Engineer: The surface at issue belongs to Ribonuclease VapC from Candidatus Amesbacteria. What does the antibody cover there? These are the sequences, numbered sequentially along each chain, with HC for the heavy chain and LC for the light.
VapC, the target: MIILDTSAVVDLAGNKPWAIKAVANQSFFVSVVTLAEVHIGTKLSKNKTEKVALLLEKLFENKLAEVLNIDAKIAYRFATLQSELLNKGLPLAPLDGFIAATALEYKAALVTSDSDFKRVKQLKLITP
Starting antibody, the first baseline: VH: EVQLVQSGAEVKKPGASVKVSCKASGYSIELYGLYWVRQAPGQGLEWIGEIQLIFDYINFNEKFKSRATLTVDTSTSTAYLELSSLRSEDTAVYYCARTGPQFYWGQGTLVTVSS VL: DIQMTQSPSSLSASVGDRVTITCKASQNIYELLAWFQQKPGKAPKGLIRSASVLLSGVPSRFSGSGSGTDFTLTISSLQPEDFATYYCQQHAGEEYTFGQGTKVEIK

A model of the two together, with the target as the first chain:
Amino acid sequence: MIILDTSAVVDLAGNKPWAIKAVANQSFFVSVVTLAEVHIGTKLSKNKTEKVALLLEKLFENKLAEVLNIDAKIAYRFATLQSELLNKGLPLAPLDGFIAATALEYKAALVTSDSDFKRVKQLKLITP
Amino acid sequence: EVQLVQSGAEVKKPGASVKVSCKASGYSIELYGLYWVRQAPGQGLEWIGEIQLIFDYINFNEKFKSRATLTVDTSTSTAYLELSSLRSEDTAVYYCARTGPQFYWGQGTLVTVSS
Amino acid sequence: DIQMTQSPSSLSASVGDRVTITCKASQNIYELLAWFQQKPGKAPKGLIRSASVLLSGVPSRFSGSGSGTDFTLTISSLQPEDFATYYCQQHAGEEYTFGQGTKVEIK
Repeated sequence: MIILDTSAVVDLAGNKPWAIKAVANQSFFVSVVTLAEVHIGTKLSKNKTEKVALLLEKLFENKLAEVLNIDAKIAYRFATLQSELLNKGLPLAPLDGFIAATALEYKAALVTSDSDFKRVKQLKLITP
Repeated sequence: EVQLVQSGAEVKKPGASVKVSCKASGYSIELYGLYWVRQAPGQGLEWIGEIQLIFDYINFNEKFKSRATLTVDTSTSTAYLELSSLRSEDTAVYYCARTGPQFYWGQGTLVTVSS
Repeated sequence: DIQMTQSPSSLSASVGDRVTITCKASQNIYELLAWFQQKPGKAPKGLIRSASVLLSGVPSRFSGSGSGTDFTLTISSLQPEDFATYYCQQHAGEEYTFGQGTKVEIK
């Protein structure tokens, strides 16, 4: 099971080979956080995010991608994760923390180009 | 129901070209990646390359890059592998396969290269 | 480029046996690995994607595990229809290389 964060979905929509390879032979998931971030960009009329939103819509319609919601289990996991990172002075941005917590809860690999996720040692990562 | 139906067996001389077709039905050929794989007699599987129209992406095994061409005719939902400058070691069964959350394979096309 | 080494290259087993096939990558491929089964004269069939995700219609006696460089396909109790050749394939590198195959034969 793989989850693409916002950076990976942006690179996929930009036809970056590393992201294409990560989704080859499979479908993928995105958190509702990534969905929100993409649509914030479209509301602000950013051309890059319009392309991403159109790609995701097409993939959702064809069951090649699916959205994962945040529930109480993910909220508790985020609280544990982020409190540990805060004690080390290395917190994730809160939205990234929810993406990481989602990946941990589903025992999924996180596909990302953001090196900040390396702070989460239990998290399986797929990077460029 | 997803189906991949390949063209029939071919016999070629060294130095010729072959064009193997793979007709897709039951899905949109634009949305899924398509692999080409071959298997020489008594040998393992060898990945030739892939085409993914949705990402404008074509990727090759370096061994074949100078001799292989992958195309898709979306109007007929048919993918093609063209392999040029054939040699006797190109004798193999050639398969197309759709990738994604499930794999679907064509029945294979035997290409025999002999003098 | 990424080399995939399967072990063993062949094995003999009886119906009901537990069979383990391994695949080792020359570098990190994350979970970007699939397993295929092929019977003589037939096209390959997908078994597992993403190292451990069982494909639709594949019996639950098949399982996959691993990440990084070391991967395992397990058949918990061999059935007569499981005597075949098994291949791993990675899709992390520039080329999507197969392992050399593991032939599972009747003992």

Analyst: It covers a mixed patch. Helices supply greasy residues, L12, I20, A22, A24 and L55, alongside the lysines K21 and K58. Next to them lies a polar loop, N25, Q26 and S27, and the chain's tail, L125 to P128, completes the edge. HC F55 sits among L12, I20 and L55, HC CDR3 lies along the polar loop, and LC Y30 reaches the tail. The structures are computed, and every verdict on binding is likewise a prediction resting on a modeled interface score, not a measurement.

Engineer: The first candidate carries two mutations, HC L31S in CDR1 and LC L32W in CDR1. In the baseline, HC L31 packs against VapC K58 and N62, and LC L32 against A22 and I126. What happens?

Analyst: The pair is predicted to be strongly deleterious, so the baseline stands. The model places neither new side chain reliably. Small, polar serine probably gives up apolar contact, but the two effects can't be separated.

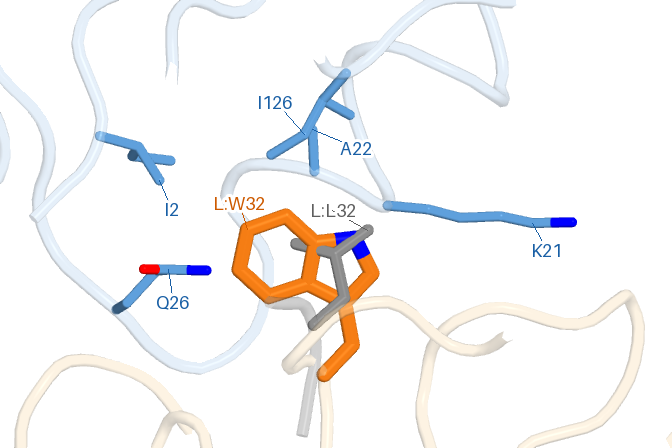
LC L32W near VapC I2, K21, A22, Q26 and I126, with the old side chain gray, the new one orange and the target's residues blue. Throughout, dashed lines are the polar contacts of just the one model drawn; a bond that most other predictions lack is treated as absent in the text.

Engineer: Next is LC A92G in CDR3. A92 makes only marginal contact with VapC K21. Does removing its methyl group matter?

Analyst: It is predicted to be neutral, and the baseline is kept. G92 has no steady contact with the target, and a backbone-to-backbone hydrogen bond between HC G100 and VapC Q26 disappears. A side chain that contributed so little probably had little to lose.

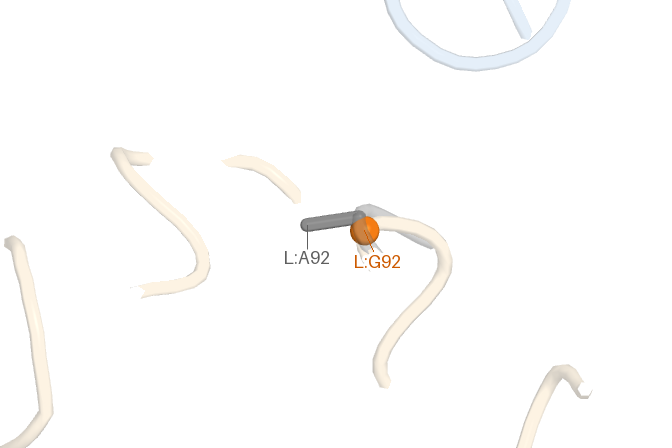
LC A92G, with no target residue close enough to be drawn.

Engineer: HC F55G, in CDR2, removes a whole aromatic side chain. F55 packs on VapC L12, I20 and L55, and its backbone hydrogen-bonds to N15.

Analyst: Computed binding goes down sharply, and the mutation is dropped. G55 has no reliable placement in the model. The likely reason is simple: glycine has no side chain to fill a greasy pocket.

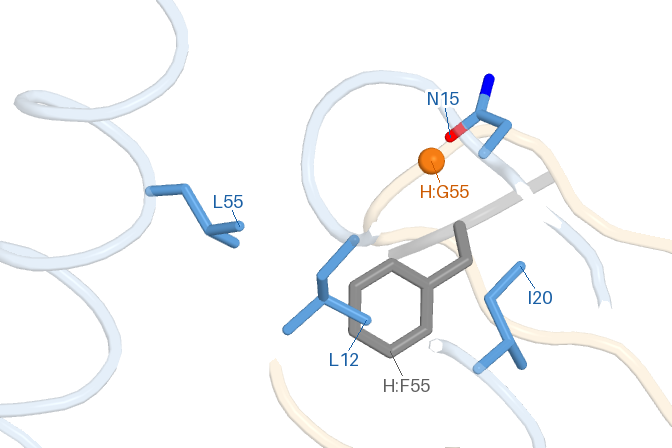
HC F55G near VapC L12, N15, I20 and L55.

Engineer: Now HC T99Q, in CDR3. T99 packs on VapC N25. How does the longer, still polar side chain fare?

Analyst: This candidate scores above the baseline and replaces it. Q99 itself only grazes A24 and N25, so its own contacts don't explain the gain. Elsewhere, HC E50 forms a salt bridge with VapC K21 and HC Y57 now packs on that lysine, while HC Y35 loses its hydrogen bond to N25. The new charge pairing may help.

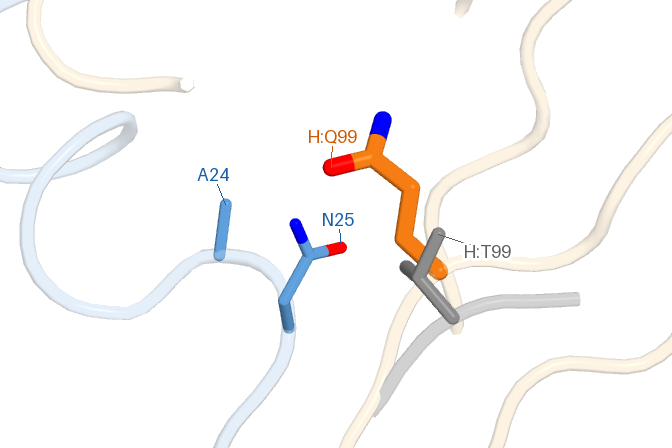
HC T99Q near VapC A24 and N25.

Engineer: With Q99 in the baseline, LC E94D shortens an acid in CDR3. E94's backbone hydrogen-bonds to VapC K21.

Analyst: The swap is predicted to be harmless but no improvement, so E94 stays. D94 keeps the backbone bond and adds a salt bridge to K21, while HC E50 loses its own and HC Y57 stops packing there. One acid probably stands in for another.

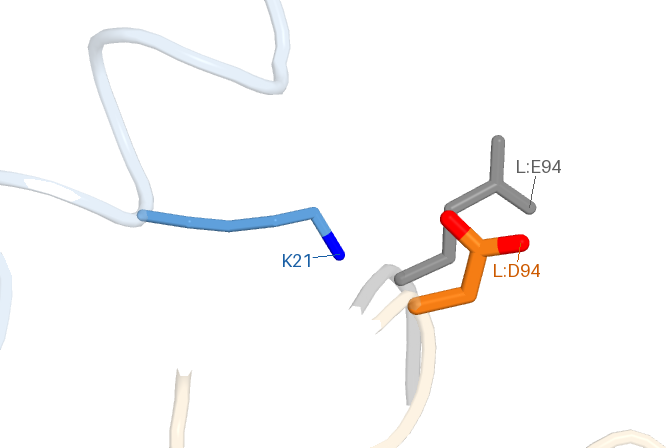
LC E94D near VapC K21.

Engineer: HC Y57Q, in CDR2, trades an aromatic for an amide. Y57 packs on VapC P17, I20 and K21.

Analyst: It is predicted to be damaging, and the baseline is unchanged. Q57 touches only I20, and HC E50's salt bridge to K21 is lost as well. The smaller side chain probably covers this mixed surface less well.

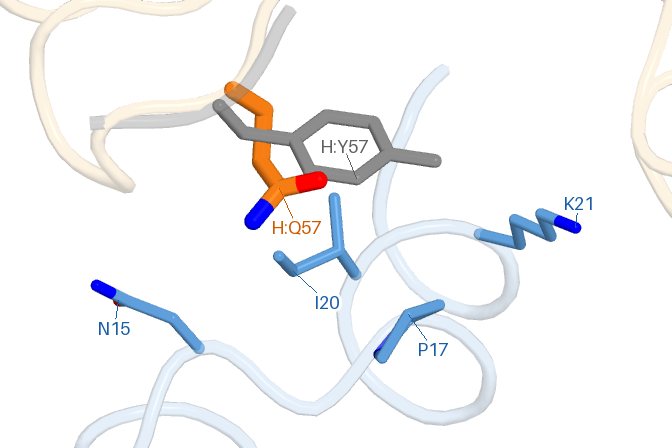
HC Y57Q near VapC N15, P17, I20 and K21.

Engineer: The same position returns as HC Y57R, together with LC E94N. Y57 still covers P17, I20 and K21, and E94 still offers its backbone to K21. Does the pair hold up?

Analyst: It is predicted to be tolerated, level with the baseline, and is not carried forward. R57 packs only on I20, just as Q57 did, while N94's side chain hydrogen-bonds to K21. That bond may compensate in part, but the contacts don't settle why this pair fares better than Y57Q.

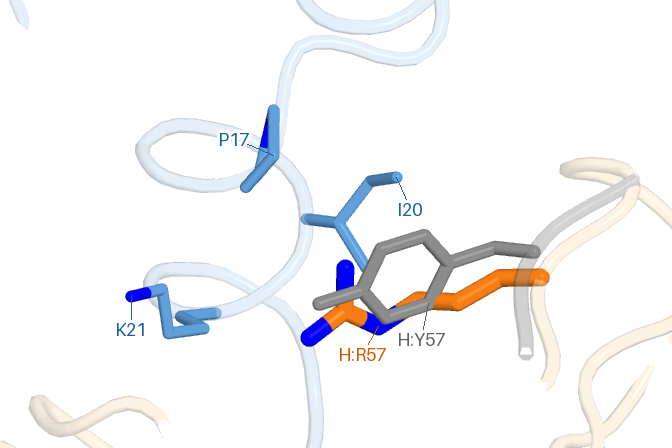
HC Y57R near VapC P17, I20 and K21.

Engineer: HC Q99F puts an aromatic where the baseline has glutamine, which lightly touches VapC A24 and N25.

Analyst: The candidate scores below the baseline, so Q99 remains. F99 packs more firmly on N25, yet HC E50's salt bridge and HC Y57's packing on K21 both go. An apolar ring is probably a poor match for a polar asparagine here.

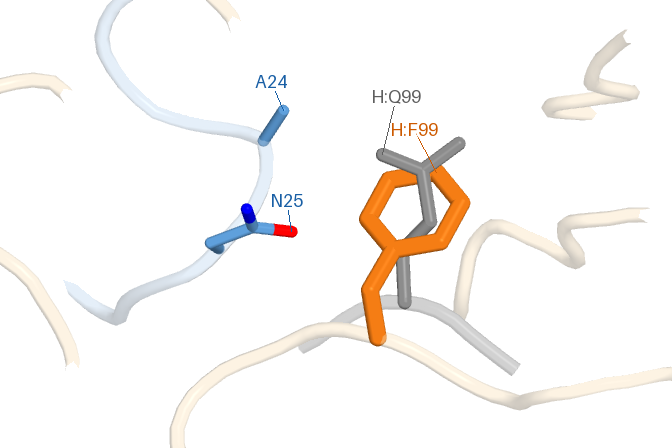
HC Q99F near VapC A24 and N25.

Engineer: Another CDR1 pair: HC L31P and LC L32F. The leucines again touch K58 and N62 from the heavy chain, A22 and I126 from the light.

Analyst: Predicted to be neutral, it leaves the baseline as it was. P31 keeps N62 but drops K58, while F32 holds both A22 and I126. HC E30 gains a salt bridge to K58, and LC Y30 loses its packing on L125 and a hydrogen bond to T127. Both new side chains are apolar, which probably helps preserve the fit.

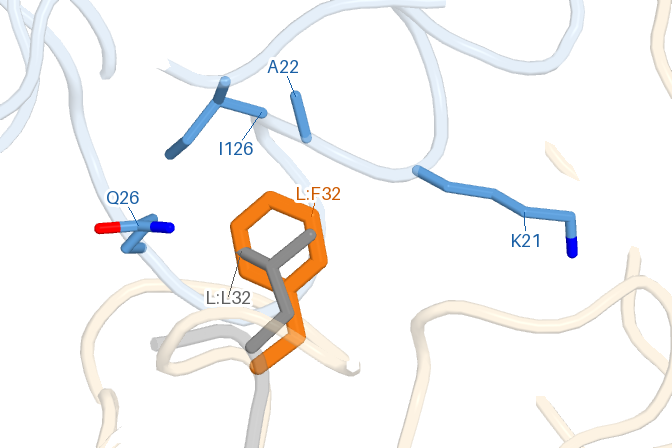
LC L32F near VapC K21, A22, Q26 and I126.

Engineer: HC F103L, in CDR3, replaces a ring with a branched aliphatic. F103 packs on VapC N25.

Analyst: Computed binding stays about the same, and F103 is retained. L103 still packs on N25, and neighboring HC Q99 and G100 pick up contacts with A24. Apolar bulk, rather than aromaticity, may be what this position needs.

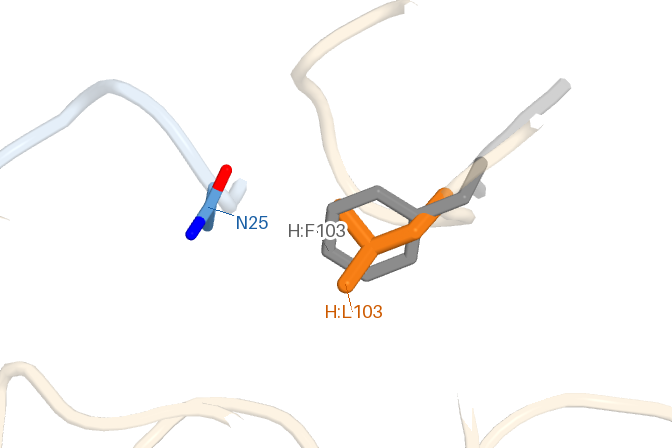
HC F103L near VapC N25.

Engineer: HC P101K brings a long, charged side chain into CDR3. P101 packs on VapC Q26, S27 and L64.

Analyst: That mutation is predicted to be harmful, so the baseline keeps its proline. K101 still packs on Q26 and S27 but loses L64. A charged side chain is likely a worse partner for that leucine.

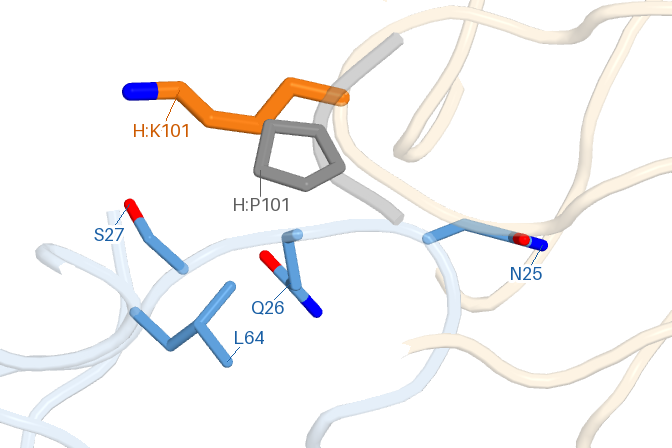
HC P101K near VapC N25, Q26, S27 and L64.

Engineer: Back to position 103 with HC F103H. The ring is smaller and more polar than the phenylalanine that packs on N25.

Analyst: It scores below the baseline and is set aside. H103 makes only slight contact with N25. Lower apolar bulk is the likely reason, consistent with leucine being tolerated.

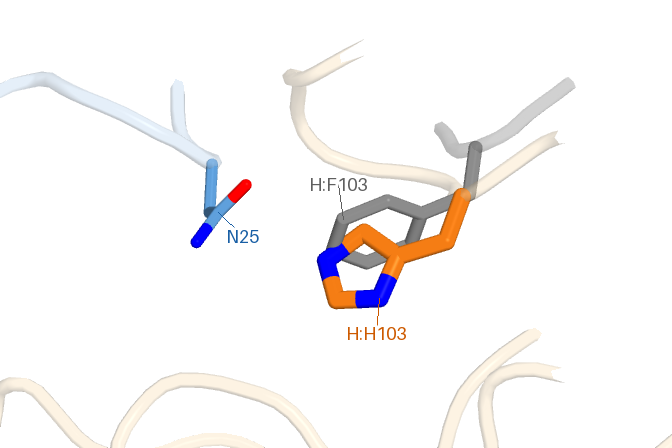
HC F103H near VapC N25.

Engineer: LC H91Y, in CDR3, is next. H91's side chain hydrogen-bonds to the backbone of VapC K21 and packs on A24 and N25.

Analyst: The mutation is predicted to be beneficial, and Y91 joins Q99 in the new baseline. Y91 packs on N25 alone, so its direct contacts look poorer. Meanwhile, HC G100 gains backbone hydrogen bonds to A24 and N25, which may account for some of the improvement.

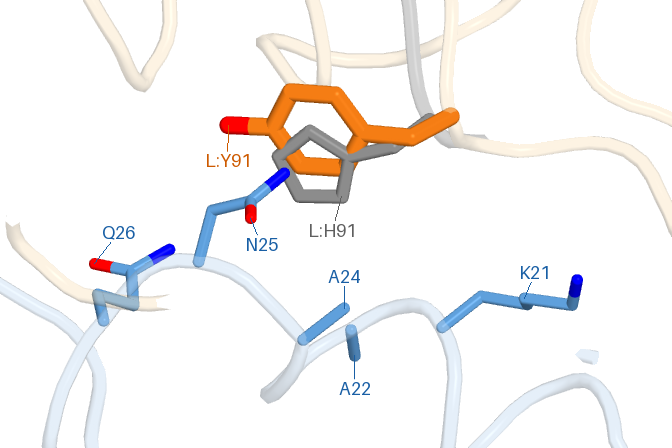
LC H91Y near VapC K21, A22, A24, N25 and Q26.

Engineer: On that baseline, HC F103Y adds a hydroxyl to the ring packed against N25.

Analyst: It is predicted to be deleterious, and F103 stays. Y103 does hydrogen-bond to N25, but HC G100 loses its bond to A24 and LC L32 its packing on A22. The added polarity probably doesn't repay what is disturbed around it.

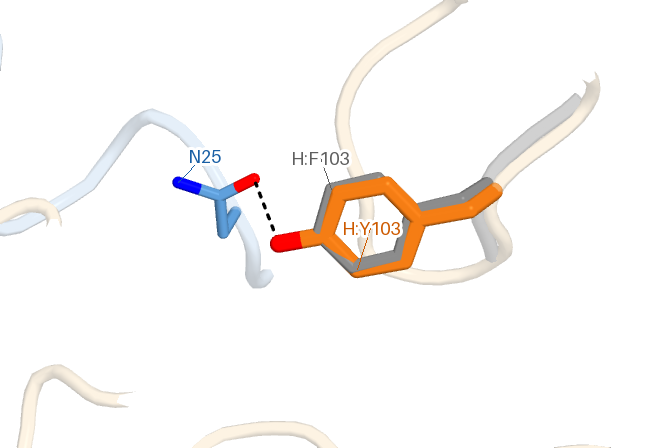
HC F103Y near VapC N25.

Engineer: HC G100N gives a side chain to a CDR3 glycine whose backbone hydrogen-bonds to A24 and N25.

Analyst: Computed binding goes down by a wide margin, and the glycine is kept. N100 packs on A24, N25 and Q26, but both backbone bonds vanish, along with HC F55's backbone bond to N15. There is probably too little room for a side chain without losing that pairing.

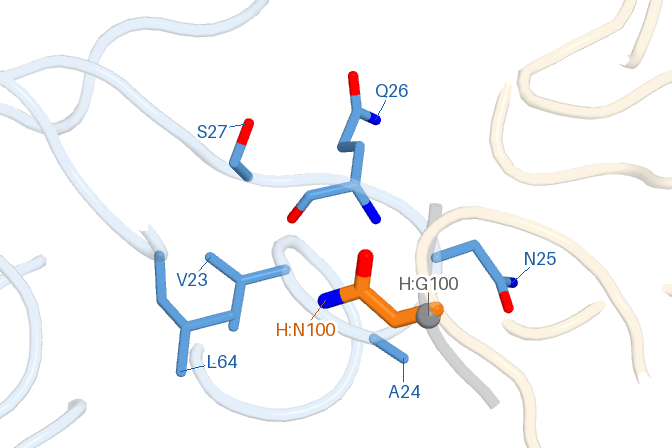
HC G100N near VapC V23, A24, N25, Q26, S27 and L64.

Engineer: Two acids arrive together: HC G100D and HC F103E. They replace the glycine bonded to A24 and N25 and the phenylalanine packed on N25.

Analyst: The double mutation is predicted to be severely damaging and is rejected. Neither acid has a dependable position in the model. Added side-chain bulk at 100 and charge at 103 are both plausible causes, though nothing here divides the blame.

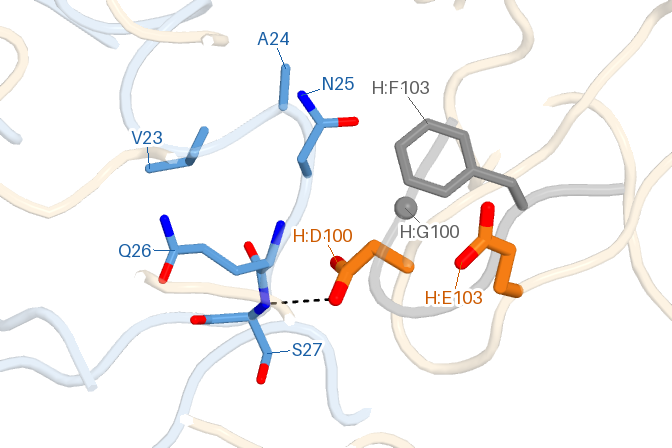
HC G100D and F103E near VapC V23, A24, N25, Q26 and S27.

Engineer: The next pair is HC Q52F in CDR2 and LC Y91T in CDR3. Q52 barely reaches VapC I20, and Y91 packs on N25.

Analyst: Together they are predicted to be advantageous, and both enter the baseline. F52 packs on I20 and A24, while T91 hydrogen-bonds to N25. HC L31 regains K58 and HC I54 regains L55. An apolar ring suits I20 and A24, but the share owed to each mutation is unknown.

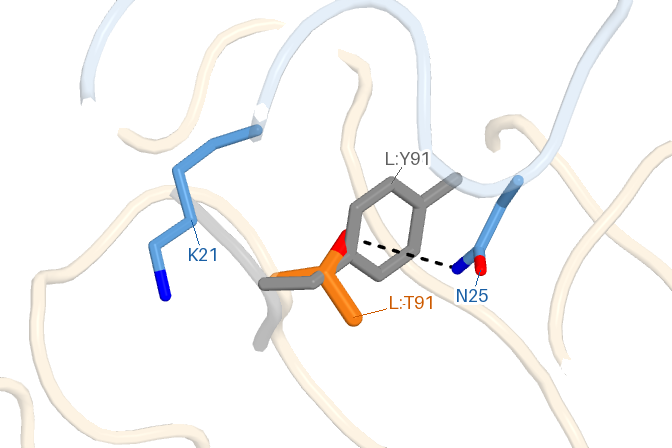
LC Y91T near VapC K21 and N25.

Engineer: Which design is best overall, then?

Analyst: This last one, which carries HC Q52F, HC T99Q and LC H91T. It is predicted to be far better than the start, with a confidently modeled interface, though whether it really binds is unknown.
Final antibody: VH: EVQLVQSGAEVKKPGASVKVSCKASGYSIELYGLYWVRQAPGQGLEWIGEIFLIFDYINFNEKFKSRATLTVDTSTSTAYLELSSLRSEDTAVYYCARQGPQFYWGQGTLVTVSS VL: DIQMTQSPSSLSASVGDRVTITCKASQNIYELLAWFQQKPGKAPKGLIRSASVLLSGVPSRFSGSGSGTDFTLTISSLQPEDFATYYCQQTAGEEYTFGQGTKVEIK

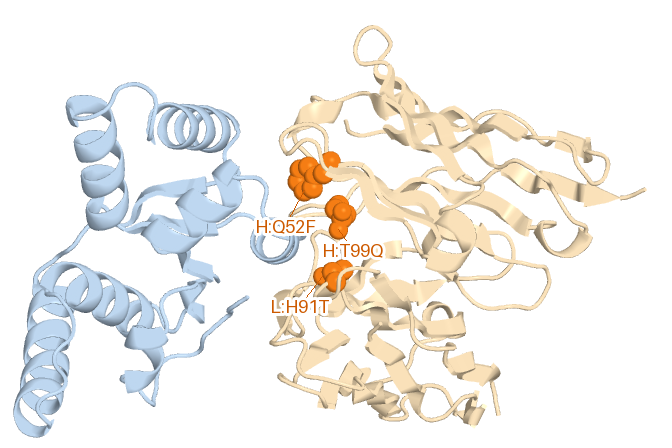
The whole final complex, with VapC pale blue, the antibody pale orange and the side chains that differ from the start as orange spheres.

Engineer: What does this target want from a binder?

Analyst: The predictions favor apolar bulk from HC CDR2 against the helices. F55 fills the space between L12, I20 and L55, and losing it is very costly. F52 extends that cover to A24, though its value is known only alongside LC T91. At HC 57, tyrosine is favored over glutamine; arginine is tolerated, but only seen with LC E94N.

Beside N25, they favor HC CDR3 with glycine at 100, since asparagine there is strongly disfavored, and phenylalanine or leucine at 103 rather than histidine or tyrosine. At HC 99, glutamine is favored over both threonine and phenylalanine. HC P101 is preferred to lysine near Q26 and L64.

From the light chain, tyrosine at 91 is favored over histidine, and threonine works with HC F52. K21 invites acids, and E94 and D94 look interchangeable, but HC E50's salt bridge is lost in tolerated and harmful candidates alike, so it is no guarantee. Apolar residues at HC 31 and LC 32 look safer than the serine and tryptophan pair, whose separate effects remain unknown. LC Y30's contacts with the tail are worth keeping in view, though no mutation tests them directly.